# A minibinder against a thioredoxin domain-containing protein

The target was a thioredoxin domain-containing protein from *Exiguobacterium*.

Target sequence: MRFHKLAISLIMAGLIGGLAYKGYDEYKTSQASEPTVEVATDDGVLGGLEVGQRAPQFELETTEGQSVSLADYEGQQVILNFWATWCPPCREELPELIEFGEDTGIPVLGVNATKNERLGKRDVDAFLQEVPVSFPILLDETGTVEKTYRVVALPTTYVIGPDGIITAKQVGPVDFDWLHDRTK

Starting binder sequence: EEEFEIKEKKYETPNVTVEVERAERDGDDIYVNVSVKLSNGTYFTFPFYLDDDEDTAEVDDLEVTFWIEKNELWLDVTYGGETFRIKIAELP

Co-folded model of the target and the binder:
């Protein structure tokens, strides 16, 4: 019914009429052009960015209120891990990431999907009281970094070389051996 | 903020386990988070935001689509060329 009624050209429209917001219009129109995801047309686009691409820049605040940017890590390898407190496989991999960072000294940055935390930062803080994490947790409160990195599933981990180029990617949990093999 | 009544929290086949971690409405947004474990050991979670009544995500040969029809939340999982459909929840 909805499709036939729209004949394509409509209620979306209504979106047209009924969505007279100032701040949302460009997002709605640009993102509503293909409400159904154009899936799997390009493997490199789905499931994250490609190895060999330059890692997009970002600046986020940590749970402790410090500003951290990816540029702060130029000249170093860095592990960028996308996660959420409610994500069971994310929780399962945390010990591996903690151990890896502590054993190697290679920076690990945990980008939390804060937009998808029920109480935002509050949920993250509560989680960290129960699960001490020795690497910085960055709060992606708008979901912008997650979207820029095209993260569609959690956890997702990127290895970024000293030149800012993505050298490895994993969708799903990582372990110490994977991290070690990808950072040699 | 309105949590849906989840009809089936866990769905298993020999090749796929799906577990619903969150299904609720907050204003016009619907949040549906599911974890998927495959028989090959692959395990990840999809954080869906359904502002258009339907959303799809794909990782390798796994495809997951959420949609709402008549106040019911549905999930299609396609893996290894097989598709199966789950009714996750009903709105009150």
């Amino acid at each position: 019914m909805r499709f036939h009624k729209l004949a394509i050209s409509l209620i979306m429209a209504g979106l047209i009429g009924g969505l007279a917001y100032k701040g949302y219009d460009e997002y709605k129109t640009s993102q509503a052009s293909e409400p159904t995801v154009e899936v799997a047309t390009d493997d490199g686009v789905l499931g994250g960015l490609e190895v060999g691409q330059r890692a997009p820049q970002f600046e986020l605040e940590t749970t402790e209120g410090q500003s951290v940017s990816l540029a702060d890590y130029e000249g170093q390898q860095v592990i960028l891990n996308f996660w959420a407190t409610w994500c069971p496989p994310c929780r399962e991999e945390l010990p591996e990431l903690i151990e890896f960072g502590e054993d190697t000294g290679i920076p690990v940055l945990g980008v939390n999907a804060t937009k998808n935390e029920r109480l935002g930062k509050r949920d993250v803080d509560a989680f960290l009281q129960e699960v001490p994490v020795s690497f910085p947790i960055l709060l992606d409160e708008t979901g912008t970094v997650e979207k820029t990195y095209r993260v569609v599933a959690l956890p997702t981990t990127y290895v970024i070389g000293p030149d800012g180029i993505i050298t490895a990617k994993q969708v799903g949990p990582v372990d110490f051996d994977w991290l070690h093999d990808r950072t040699k | 903020e309105e949590e849906f009544e989840i009809k089936e929290k866990k769905y298993e086949t020999p090749n796929v386990t799906v577990e619903v971690e969150r299904a609720e409405r907050d204003g016009d947004d619907i949040y549906v988070n599911v974890s998927v474990k495959l028989s090959n050991g692959t395990y990840f979670t999809f954080p869906f935001y359904l502002d258009d009544d339907e959303d799809t995500a794909e990782v390798d040969d796994l495809e997951v689509t959420f949609w709402i029809e008549k106040n019911e939340l549905w999930l299609d999982v396609t893996y290894g060329g097989e598709t199966f459909r789950i009714k996750i929840a009903e709105l009150p």

All structures and changes in binding described here were predicted by a computational model, and none was measured.

## The flanks of the binder's sheet

The first design placed glutamate at the binder's Arg22 and leucine at Glu58. Predicted binding fell sharply relative to the parent, the best design so far and here the starting sequence. Arg22, on strand 2, had hydrogen-bonded to target Asn116, while Glu58, on strand 5, had rested against target Leu46. The variant could not be placed reliably, and neither substitution could be blamed alone.

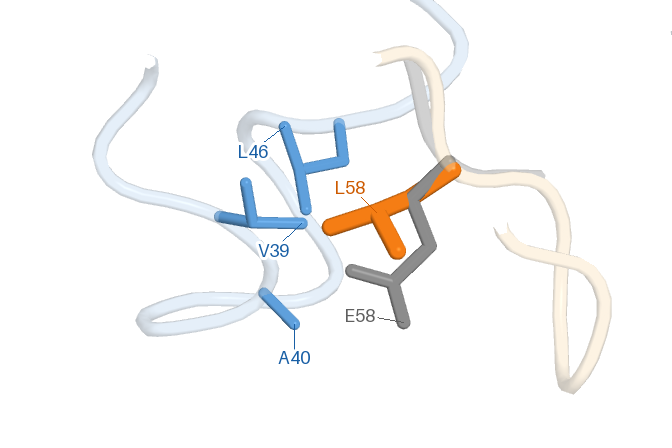
Leucine in place of Glu58, overlaid on the parent's pose near target Val39, Ala40 and Leu46, with the old side chain gray, the new one orange and target residues blue. Throughout, dashed lines are the polar contacts of just the one model drawn; the description keeps to bonds found in a majority of the models.

Scoring alanine in place of Arg22 with serine in place of Asn33 suggested far poorer binding. Asn33, on strand 3, had lain against target Trp86 and, like Arg22, hydrogen-bonded to target Asn116. Shortening both side chains may have left Asn116 without its partners, although no dependable complex emerged to show this.

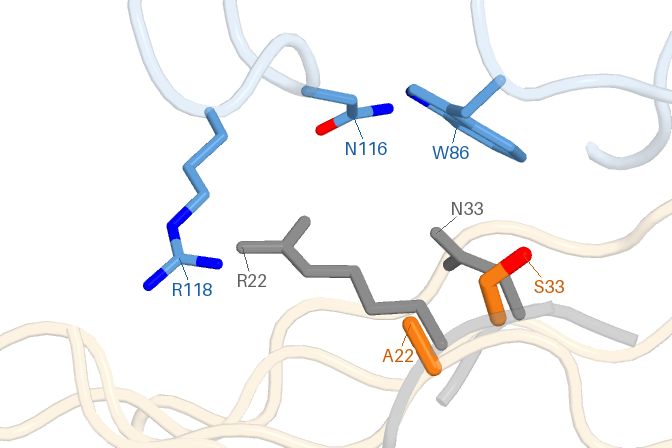
Alanine in place of Arg22 and serine in place of Asn33, near target Trp86, Asn116 and Arg118.

With leucine in place of Glu21 and tyrosine in place of Thr56, predicted recognition was essentially intact. Leu21 retained the glutamate's contact with target Pro88 and added Trp86, whereas Tyr56 lost the threonine's glancing contact with target Val39. The binder moved without net benefit, and the parent was kept.

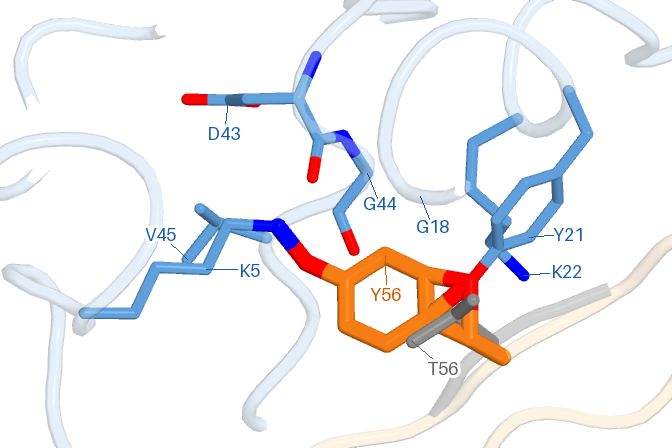
Tyrosine in place of Thr56, with the parent overlaid on the new pose, near target Tyr21, Lys22, Asp43 and Val45.

Predicted binding stayed put with isoleucine in place of Glu58. The isoleucine only grazed target Leu46 and Val152, and the repositioned binder lost the salt bridge from its Glu3 to target Arg118. Position 58 thus seemed not to need a charge, which cast suspicion on Glu22 in the first design.

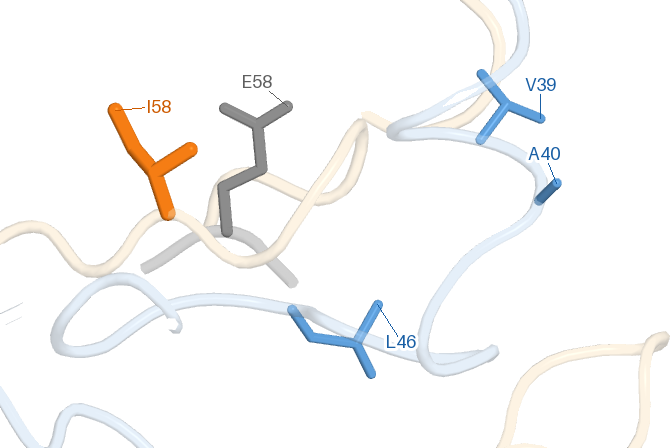
Isoleucine in place of Glu58, near target Val39, Ala40 and Leu46.

## The surface around target Trp86

Scoring aspartate in place of Asn33 with methionine in place of Glu63 indicated much weaker binding. No reliable pose was found. Glu63 had made no lasting target contact, so the likelier cause lay at position 33, where aspartate kept the shape of asparagine but exchanged a hydrogen-bond donor for a negative charge beside target Trp86 and Asn116.

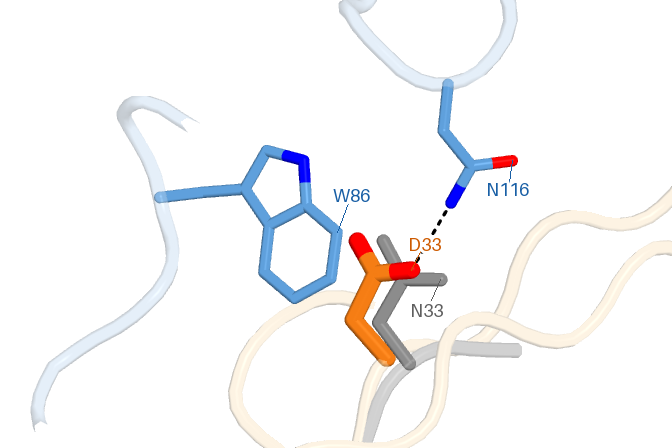
Aspartate in place of Asn33, near target Trp86 and Asn116.

In the variant with histidine in place of Tyr43, predicted recognition was poorer. The tyrosine, on strand 4, had covered target Pro88, Pro89 and Glu92, but histidine reached only Pro89. Although the binder shifted and its Pro47 met target Asn116, the smaller, more polar ring apparently covered the prolines less well.

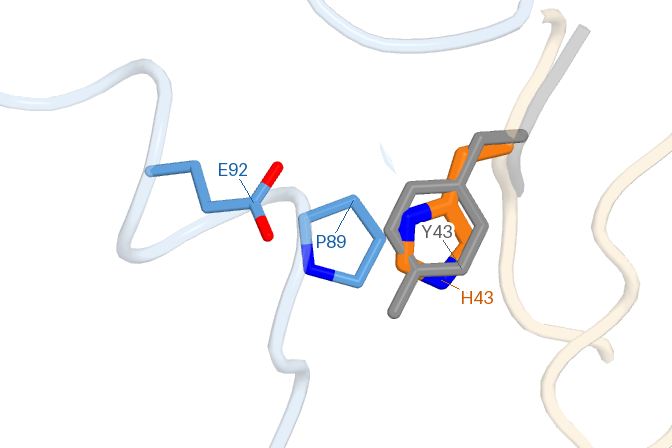
Histidine in place of Tyr43, with the parent overlaid on the new pose, near target Pro89 and Glu92.

Binding was predicted to drop steeply with isoleucine in place of Glu24 and asparagine in place of Tyr49. Glu24 had formed a salt bridge with target Arg118, and Tyr49 had leaned against target Lys115 and Asn116. Losing either the charge or the ring could have explained why the variant found no settled position.

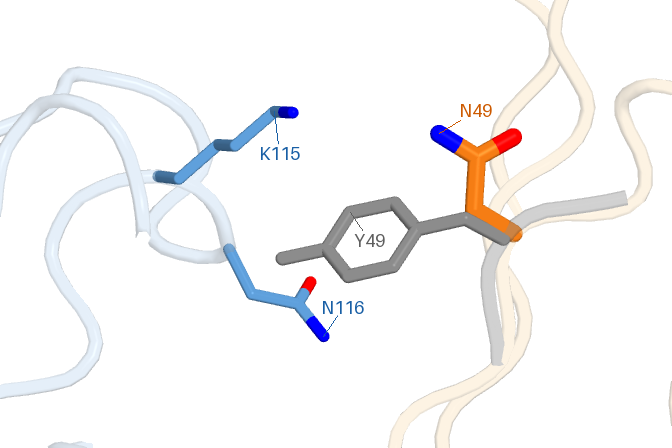
Asparagine in place of Tyr49, overlaid on the parent's pose near target Lys115 and Asn116.

Scoring proline in place of Asn33 pointed to far poorer binding, with no trustworthy complex. Proline could not reproduce the hydrogen bond to target Asn116 and, lacking a backbone NH, might also have distorted strand 3.

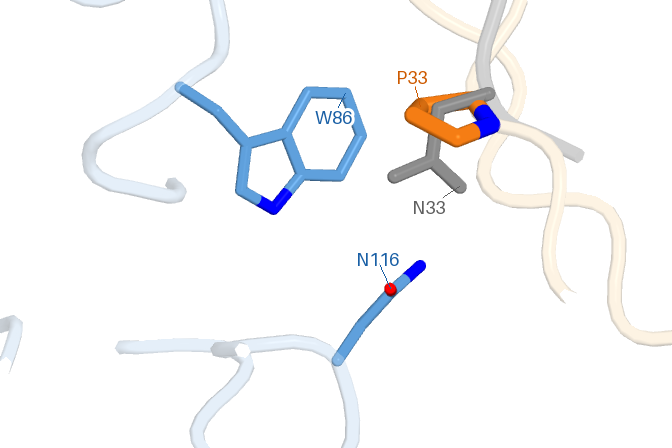
Proline in place of Asn33, overlaid on the parent's pose near target Trp86 and Asn116.

With lysine in place of Asn33 and arginine in place of Tyr43, modelled recognition was much poorer. The binding mode became uncertain. Long, charged side chains had replaced both the amide beside target Trp86 and the ring over the target's prolines, and their effects could not be separated.

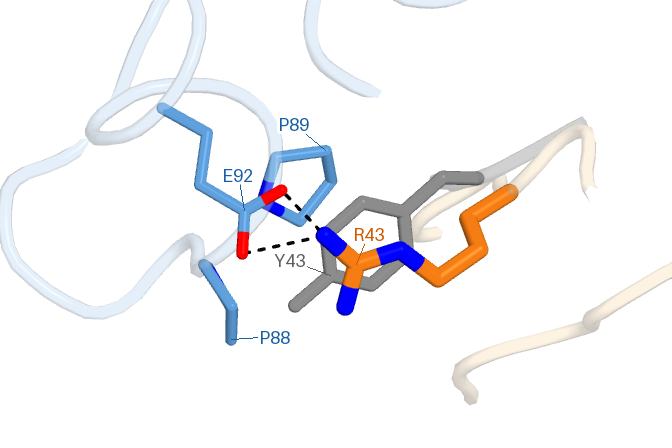
Arginine in place of Tyr43, near target Pro88, Pro89 and Glu92.

## Strand 4 and outlying positions

Predicted binding rose greatly with serine in place of Thr45, and this design became the parent. Serine preserved the threonine's contact with target Trp86 and its main-chain hydrogen bond to Leu154, while also meeting Cys87. Removing a methyl group may have let strand 4 seat more snugly. As the binder resettled, its Pro47 reached target Asn116 and its Arg22 lost the hydrogen bond to that residue.

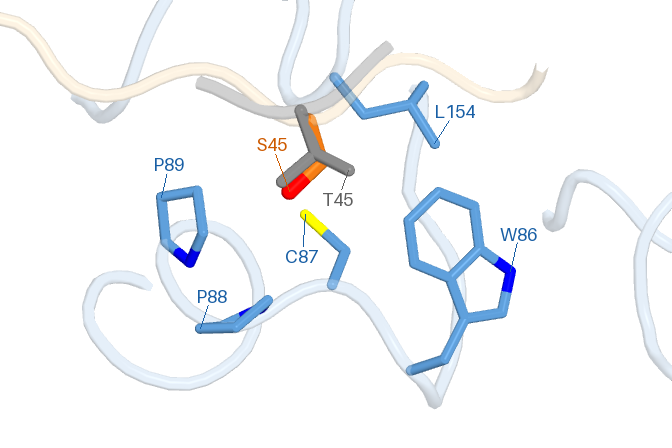
Serine in place of Thr45, near target Trp86, Cys87, Pro88, Pro89 and Leu154.

Scoring isoleucine in place of Thr78 suggested unchanged binding. Neither side chain at this strand 7 position engaged the target consistently, and the substitution was not retained.

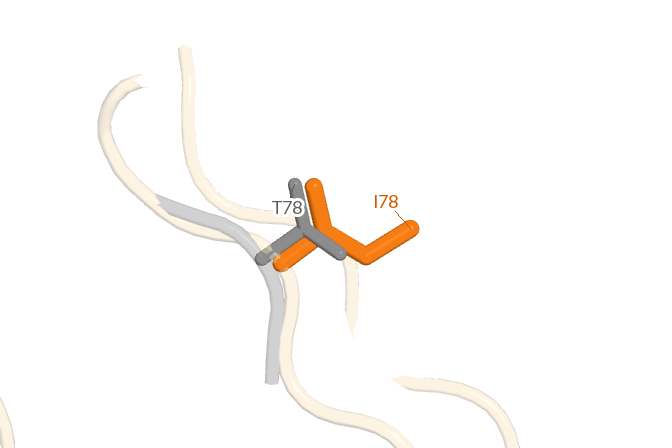
Isoleucine in place of Thr78, with no target residue near enough to draw.

In the design with asparagine in place of Ser35 and leucine in place of Phe44, predicted recognition was better, and both were carried forward. Asn35 touched target Pro88, as serine had. Leu44 kept the contacts with target Ala153 and Val171 but gave up Gly172. The binder's Tyr31 and Ala57 now met target Lys115 and Val152, respectively, and Phe48 gained a backbone hydrogen bond to target Asn116, while Glu21 left target Pro88. The benefit may have come from this wider adjustment, and neither substitution could be credited alone.

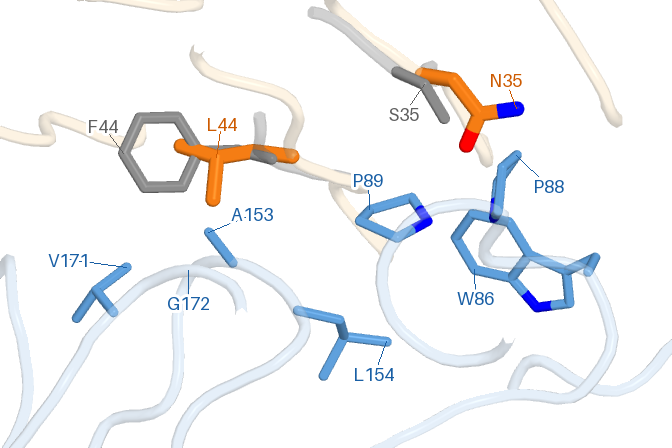
Leucine in place of Phe44 and asparagine in place of Ser35, near target Trp86, Pro88, Ala153, Val171 and Gly172.

Expected binding held steady with serine in place of Asp52. This binder loop position had no persistent target contact with either residue, and the parent was kept.

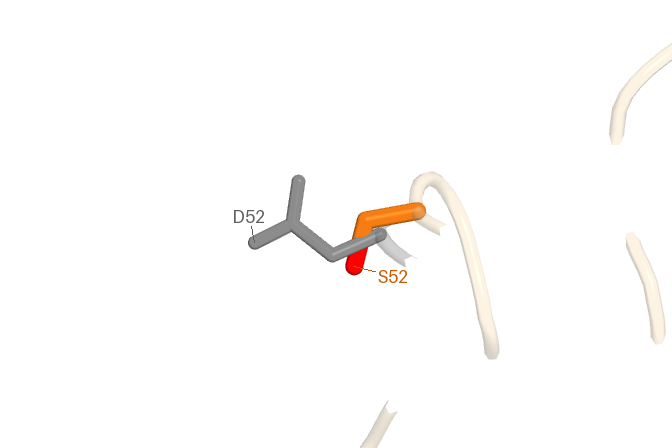
Serine in place of Asp52, with no target residue near enough to draw.

Scoring methionine in place of Pro47 with isoleucine in place of Phe66 suggested better binding, and the pair entered the parent. Proline had touched target Trp86, Asn116 and Leu154. Methionine extended this to Ala113 and Glu146 and, having the backbone NH that proline lacks, formed a main-chain hydrogen bond with target Val152.

The binder's Tyr49 gained hydrogen bonds to target Asn116 and Glu146, while its Asn33 and Phe48 lost backbone-mediated bonds to Asn116 and its Tyr31 left target Lys115. Position 66 remained out of contact, making Met47 the more plausible contributor, though it was never tested alone.

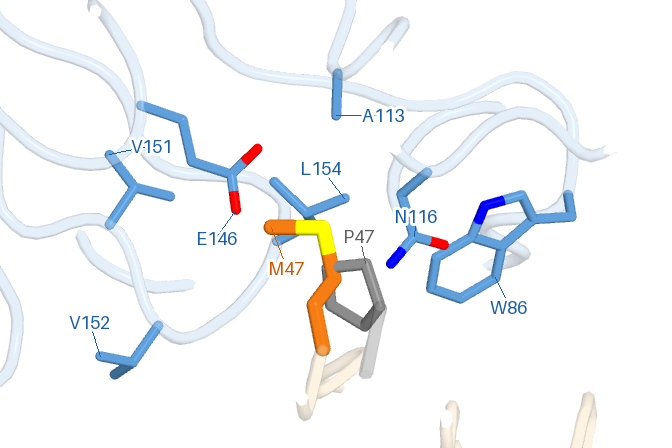
Methionine in place of Pro47, near target Trp86, Ala113, Asn116, Glu146, Val152 and Leu154.

With leucine in place of Asp55, predicted recognition was about the same. Aspartate had made no stable contact, and leucine merely brushed target Val37. The binder shifted, drawing its Met47 away from target Glu146 and its Ala57 away from target Val152, and the substitution was set aside.

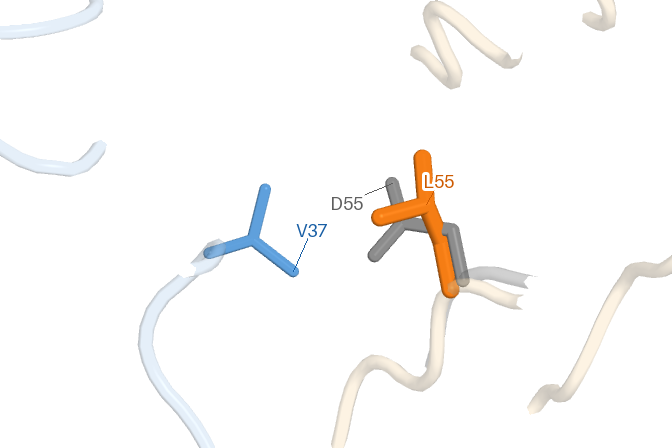
Leucine in place of Asp55, with the parent overlaid on the new pose, near target Val37.

Predicted binding barely changed with glutamine in place of Met47 and serine in place of Asp52, so the parent stood. Ser52 again lay clear of the target. Glutamine still touched target Trp86, Asn116 and Leu154, but lost Ala113 and the main-chain bond to Val152. In the altered pose it hydrogen-bonded to target Asn116 and Glu146, taking over from the binder's Tyr49, and Arg22 also bonded to Asn116. These polar interactions seemed to offset the losses.

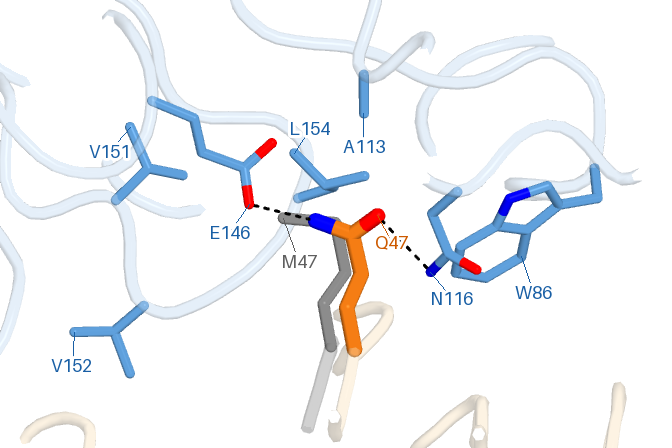
Glutamine in place of Met47, near target Trp86, Ala113, Asn116, Glu146, Val152 and Leu154.

Scoring leucine in place of Asp55 with asparagine in place of Asp60 indicated similar binding, and neither was kept. Both positions lacked steady target contacts before and after. The binder moved and its Ala57 again left target Val152 at no evident cost.

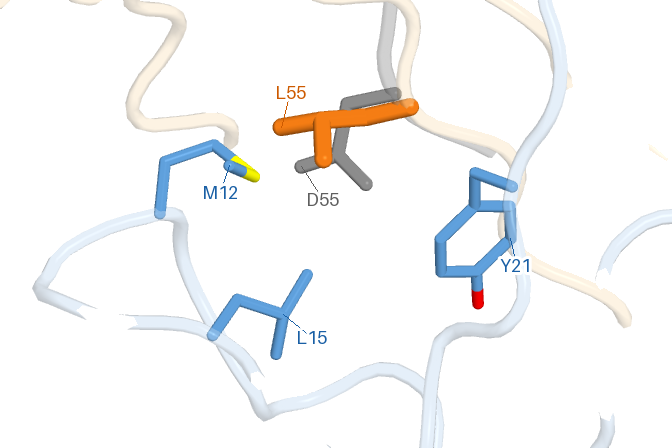
Leucine in place of Asp55, with the parent overlaid on the new pose, near target Met12, Leu15 and Tyr21.

## The interface as a whole

The best design carried Asn35, Leu44, Ser45, Met47 and Ile66. Its interface was modelled with confidence, and its predicted binding was far better than that of the starting binder.

Final binder sequence: EEEFEIKEKKYETPNVTVEVERAERDGDDIYVNVNVKLSNGTYLSFMFYLDDDEDTAEVDDLEVTIWIEKNELWLDVTYGGETFRIKIAELP

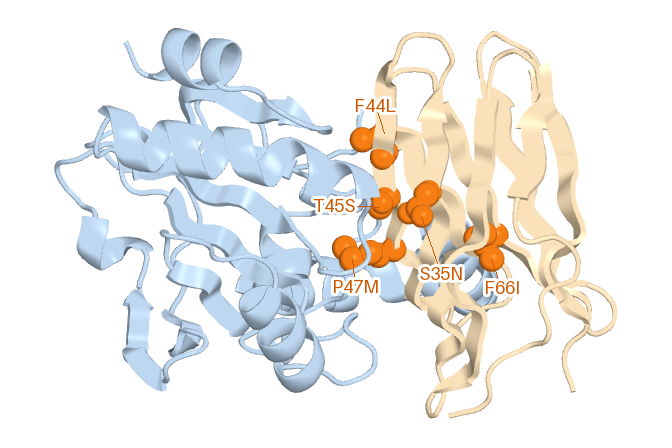
The final complex, with the target pale blue, the binder pale orange and side chains differing from the start as orange spheres.

The predictions favored an interface built on binder strand 4, hydrogen-bonded through its main chain to target Val152 and Leu154. Position 43 preferred tyrosine over the target's prolines, and position 45 preferred a small serine beside target Trp86 and Cys87. Position 47 suited a long, flexible, neutral side chain, either methionine or glutamine. Hydrophobic Leu44, Phe46 and Val59 covered target Ala153 and Val171, while Asn35 touched target Pro88.

Around this core, the predictions favored keeping the binder's Asn33, Arg22 and Tyr49 facing target Asn116, and its Glu24 paired with target Arg118, although the evidence for the last three came only from paired substitutions. They argued against replacing Asn33, since every such design fared much worse, and against histidine at position 43. The substitutions tried at binder positions 52, 55, 60 and 78, and isoleucine at 58, offered no predicted gain.